The nanobody covered a surface of the Rickettsia conorii UPF0235 protein RC1301 formed by two helical segments and the adjoining loops and strand, where hydrophobic side chains lie beside polar and charged groups. All structures and outcomes described here were predicted by computation, and none was measured experimentally.

Target sequence: MDKFYNYNSSSHQALLSFKVKPNSKQNLISNFVIINNIPYLKLSIKAIPEQGKANEEIINYLAKEWKLSRSNIEIIKGHTHSLKTILIKNINEDYLNLIINSYIK

Starting nanobody, numbered sequentially along the chain: EVQLVESGGGLVQPGRSLTLSCAASGFTVDDYAIGWYRQAPGKQRELVAAILNRLILYADSVKGRFTISRDNAKNSIYLQMNSLRPEDTALYYCARLTHTDDGFHIVWGQGTQVTVSS

Folding the sequences together gives this model.
Amino acid sequence: MDKFYNYNSSSHQALLSFKVKPNSKQNLISNFVIINNIPYLKLSIKAIPEQGKANEEIINYLAKEWKLSRSNIEIIKGHTHSLKTILIKNINEDYLNLIINSYIK
Amino acid sequence: EVQLVESGGGLVQPGRSLTLSCAASGFTVDDYAIGWYRQAPGKQRELVAAILNRLILYADSVKGRFTISRDNAKNSIYLQMNSLRPEDTALYYCARLTHTDDGFHIVWGQGTQVTVSS
């Protein structure tokens, strides 16, 4: 199984792949799914997919759920698509690994 | 001022249990990511378990054996350690984990020793 995230230890940055379902009944991170051999973390977001509202809600939700600073979370790919790449800056790798492992069956 | 005080460590035989306590002052434990770290002799300190809002996290090496919990009324965090093994021998630290715009910061307690030996 390929890596569930990419981490650069010299910059303390991580890249995560998400599969996002906007306009959901609740904000929820569930588990990984494999699409074309790439693991995506499934994420439901209540916000509608309009005028960047879903993207803003993603950043707010991840910051709150994982106790991270919002300014260090950035969507870098897939702004208008359900498959997104998210950059997390200034994150301790052991902390991130524990978070990610909680979503692996 | 922010303080974390651990207690409950000791010497136990393999297979036995211990409960560690972390009393916090100067902040509300519910408002922060709080975790347990451990450091065995000659090794780096490693994150063992953490509470992040409703999310509870465990290192693979302790999953199923250790349980972290939070008591907001006592402003305290606990680590129930069951089925202890010699490799669990370490100095255990309670920690407040804060991620800011410019980095990550960890406030440490002084630690409590757990020794698992025949």

## Round 1: H99W and F104L

The CDR3 substitutions H99W and F104L scored far below the starting design. The original histidine had rested against target L68 and I91, and the phenylalanine against target H12 and N90–N92. The variant could not be placed reliably, so its contacts offered no explanation.

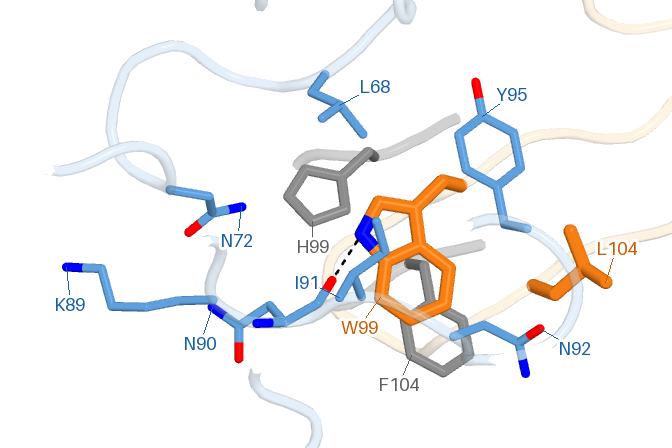
H99W and F104L near target L68, I91 and N92, with old side chains gray, new ones orange and target residues blue. Dashes in these pictures mark polar contacts in a single prediction; the text goes by what most predictions agree on, which may be fewer bonds.

## Round 2: L57D and H99Y

Pairing L57D in CDR2 with H99Y scored about level with the start, which remained the current lead. The aspartate kept target L98 but exchanged I99 for a hydrogen bond to N101. The tyrosine hydrogen-bonded to target N72 and the K89 and N90 backbone. The binder shifted and lost other contacts, possibly offsetting these bonds.

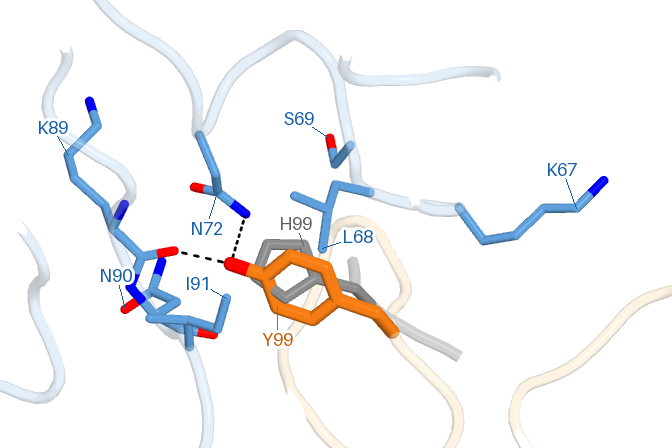
H99Y beside target L68, N72, K89, N90 and I91.

## Round 3: Y32E and F104Y

Y32E in CDR1, together with F104Y, left the score essentially unchanged, and neither was kept. Binder Y32 had only grazed target K67, and glutamate found no stable partner. The new tyrosine hydrogen-bonded to target N92 but gave up packing against H12 and N90.

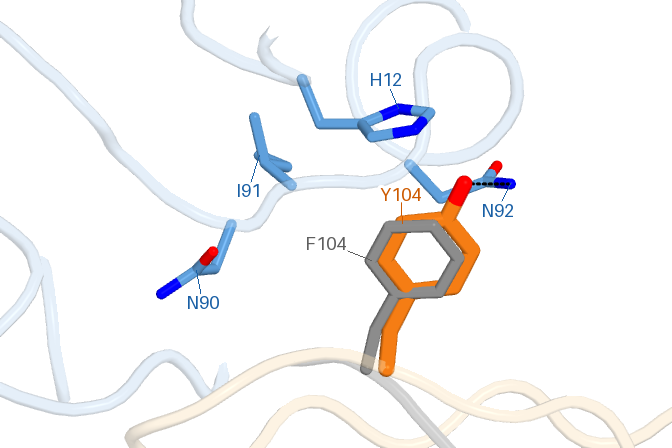
F104Y beside target H12, N90, I91 and N92.

## Round 4: L57D and F104Y

Combined, L57D and F104Y scored above the start and became the current lead. The aspartate again hydrogen-bonded to target N101, which leucine's side chain cannot do, while the tyrosine lay against target H12, I91 and N92. Binder Y37 gained a hydrogen bond to target D94. Both substitutions had appeared in neutral pairs, so neither could be credited alone.

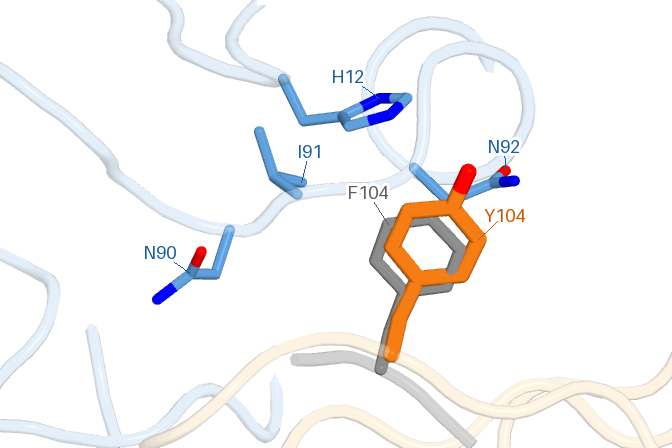
F104Y with target H12 and N90–N92.

## Round 5: N53E and Y104F

N53E with the reversion Y104F scored on a par with the current lead and was not adopted. The glutamate replaced a hydrogen bond to the target E65 backbone with a salt bridge to K67, perhaps an even trade. Phenylalanine touched the same target residues as tyrosine.

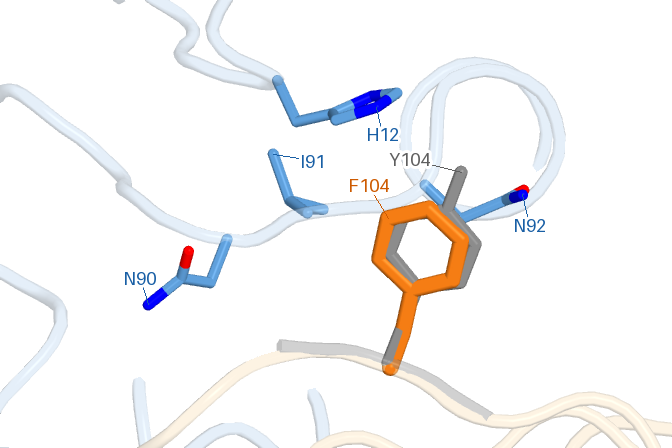
Y104F near target H12, I91 and N92.

## Round 6: L55F and Y104F

A variant carrying L55F and Y104F scored slightly above the current lead and replaced it. The ring at binder position 55 retained leucine's contacts with target I99, S102 and Y103 and also reached W66 and L98. Packing partners at binder position 104 were unchanged. Fuller coverage of the hydrophobic patch may explain the small gain, although L55F was not tested alone.

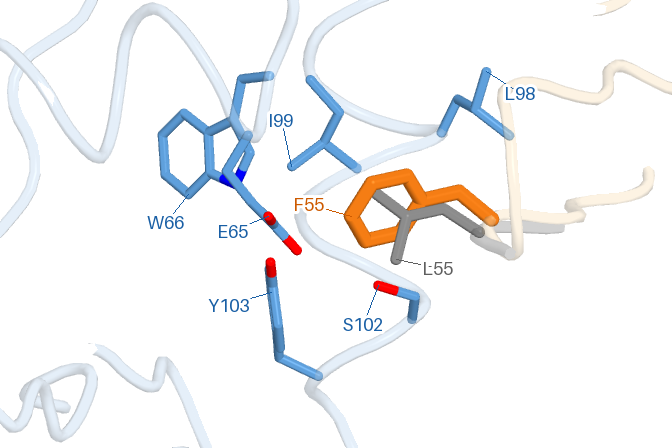
L55F among target W66, L98, I99, S102 and Y103.

## Round 7: H99E and G103Y

With H99E and G103Y, the score fell far below the current lead's. The glutamate kept target L68 and Y95 but lost I91, and the tyrosine made no lasting contact. A charge beside nonpolar side chains may have been costly, as may the loss of glycine's backbone freedom in CDR3.

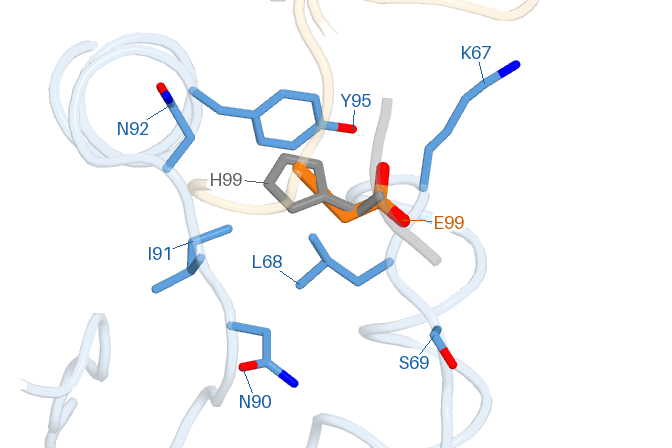
H99E beside target L68, I91, N92 and Y95.

## Round 8: F55I and G103Y

F55I and G103Y also scored far below the current lead. The branched isoleucine held target L98 and S102 but no longer reached W66, I99 or Y103. The introduced tyrosine again lacked a steady partner. Reduced packing, an altered CDR3 loop or both could have been responsible.

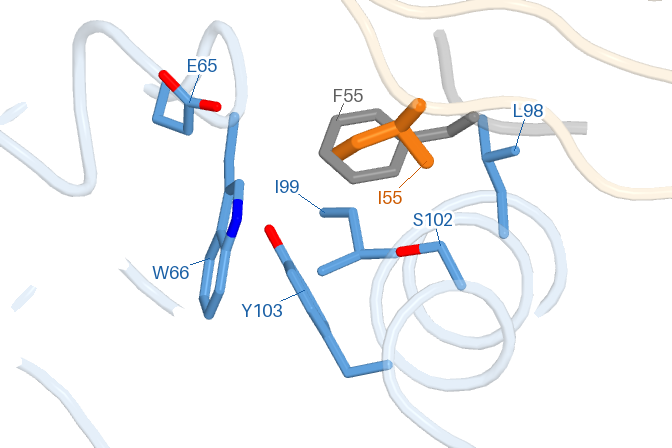
F55I among target W66, L98, I99, S102 and Y103.

## Round 9: I51E and F104Q

Introducing I51E and F104Q put the score far below that of the current lead. The glutamine hydrogen-bonded to target N92 but lost I91. Binder position 51 only brushed target L98 before and after. Because this position usually faces the nanobody core, a charge there may have disturbed the support for CDR2.

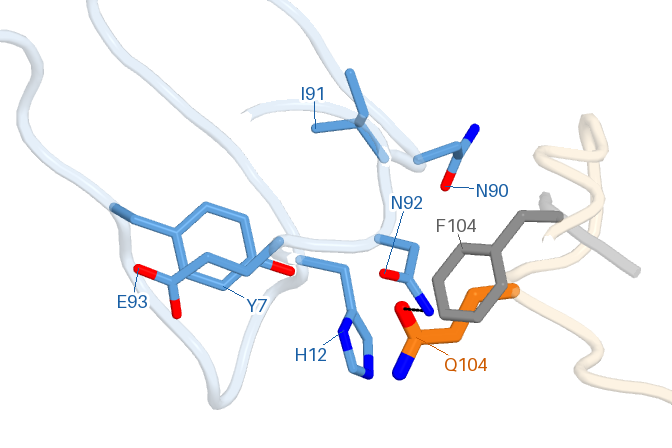
F104Q near target H12, I91 and N92.

## Round 10: R54S and H99Y

The R54S and H99Y variant scored below the current lead. Serine removed the arginine's salt bridge to target E65. The tyrosine added contact with target N90, while binder T100 lost its backbone hydrogen bond to target N72. Since H99Y had earlier been part of a neutral pair, the missing salt bridge was a plausible but unproven cause.

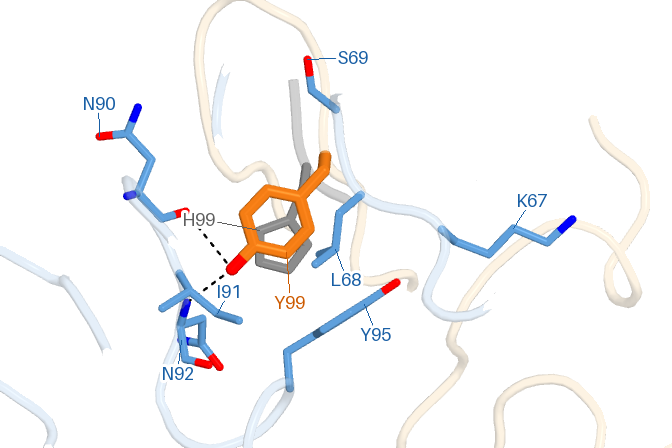
H99Y with target L68, N90, I91, N92 and Y95.

## Round 11: D57N and F104T

D57N and F104T scored above the current lead, and both were carried forward. Asparagine preserved the aspartate's contacts with target L98 and N101. Threonine gave up the ring's packing on target H12 and I91 but hydrogen-bonded to the backbone of N90 and N92, including a main-chain pairing with N90. A small hydroxyl-bearing residue may let CDR3 fit closely against this loop.

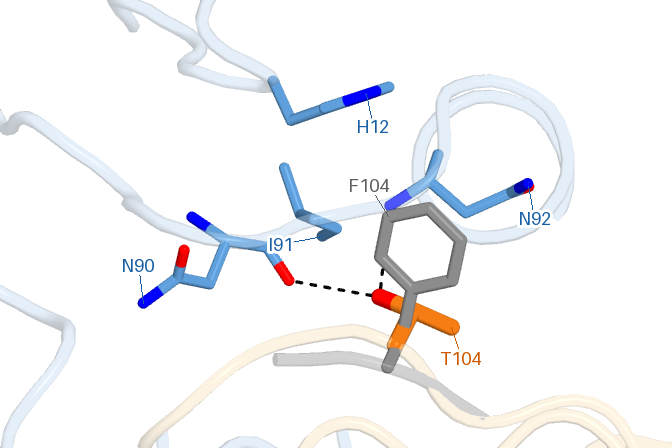
F104T beside target H12, N90, I91 and N92.

## Round 12: L52F and T100S

Together, L52F and T100S scored far below the current lead. The phenylalanine gained target W66 and I99 but lost Y95, and the serine lacked threonine's backbone hydrogen bond to target N72. The binder moved, and its F55 lost target W66, suggesting that the two rings competed for one patch.

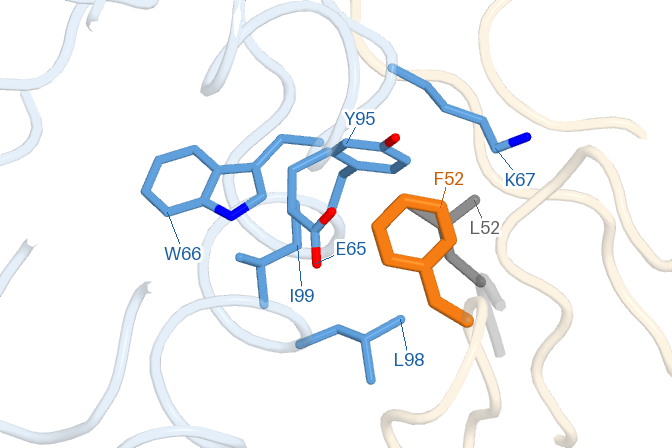
L52F among target W66, K67, Y95, L98 and I99.

## Round 13: F55W and N57H

The score with F55W and N57H was far below the current lead's. Tryptophan reached target E65 and hydrogen-bonded to S102, but left L98, I99 and Y103. Histidine kept the hydrogen bond to target N101 without packing against it. The larger side chains may have fitted the helix poorly.

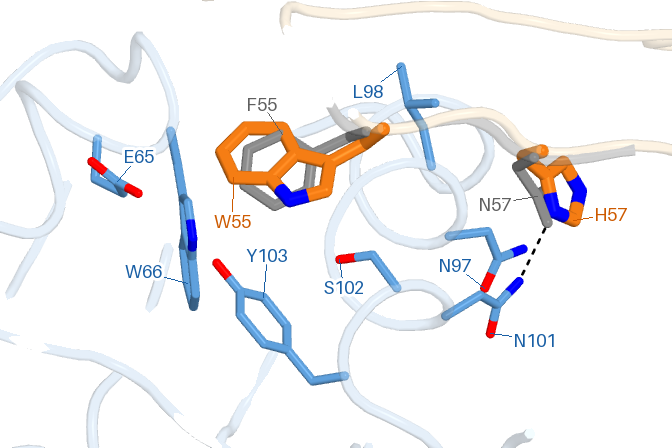
F55W and N57H near target E65, W66, L98, N101 and S102.

## Round 14: F55L and N57D

The reversions F55L and N57D scored about the same as the current lead, which was retained. Leucine lost target W66 and L98, although binder L52 picked up the W66 contact, and aspartate kept the bond to target N101. This variant differed from the round 4 design only by its T104, indirectly pointing to threonine as the source of the round 11 gain.

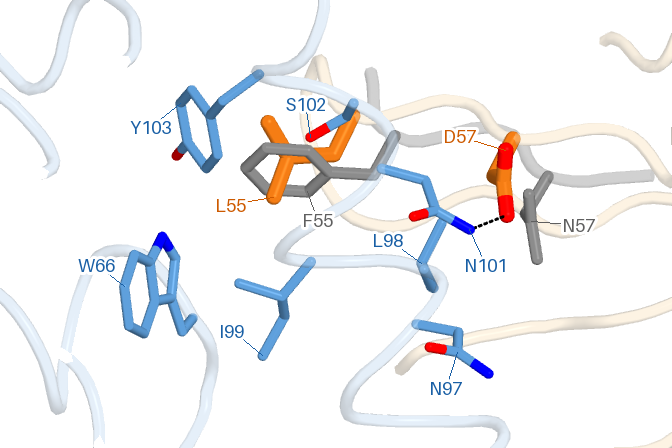
F55L and N57D near target W66, L98, I99, N101 and Y103.

## Round 15: D102R and G103Q

Substituting D102R and G103Q gave a score far below the current lead's. Both positions had at most glancing target contacts before and after, so direct interactions did not explain the result. Binder L52 and F55 lost packing, consistent with a CDR3 change that unsettled the wider interface.

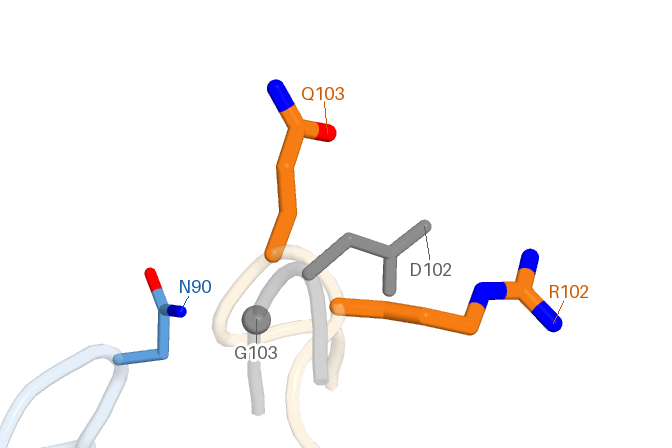
D102R and G103Q beside target N90.

## Final design and target preferences

The best design was that of round 11, which carried L55F, L57N and F104T relative to the start. It scored far above the starting nanobody, and its interface was predicted with confidence.

Final sequence: EVQLVESGGGLVQPGRSLTLSCAASGFTVDDYAIGWYRQAPGKQRELVAAILNRFINYADSVKGRFTISRDNAKNSIYLQMNSLRPEDTALYYCARLTHTDDGTHIVWGQGTQVTVSS

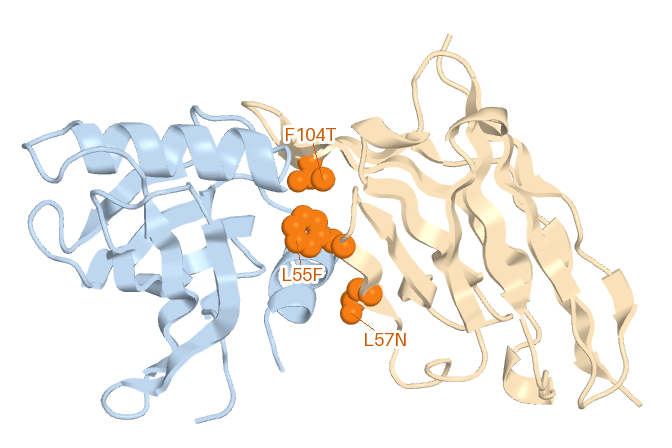
The final complex, with the target pale blue, the binder pale orange and the side chains changed by L55F, L57N and F104T as orange spheres.

On the target's hydrophobic patch of W66, Y95, L98, I99 and Y103, the predictions favored leucine at binder position 52 and phenylalanine or leucine at 55. Around its rim they favored polar partners: binder R54 for target E65, asparagine or aspartate at binder position 57 for target N101, and the unvaried framework Y37 for target D94.

Along the target loops at S69–N72 and N90–N92, the modelled interface relied on hydrogen bonds, many involving backbone, from binder H99, T100, D101 and T104. Threonine was the preferred residue at 104, whereas a variant with the longer polar glutamine fared poorly.

The predictions disfavored variants with a bulkier residue at binder position 52, isoleucine or tryptophan at 55, glutamate at 51, glutamate or tryptophan at 99, or loss of R54. Every variant that replaced binder G103 scored far below the current lead, even though that glycine scarcely met the target. Because substitutions came in pairs, these cautions apply more firmly to the combinations than to any single residue.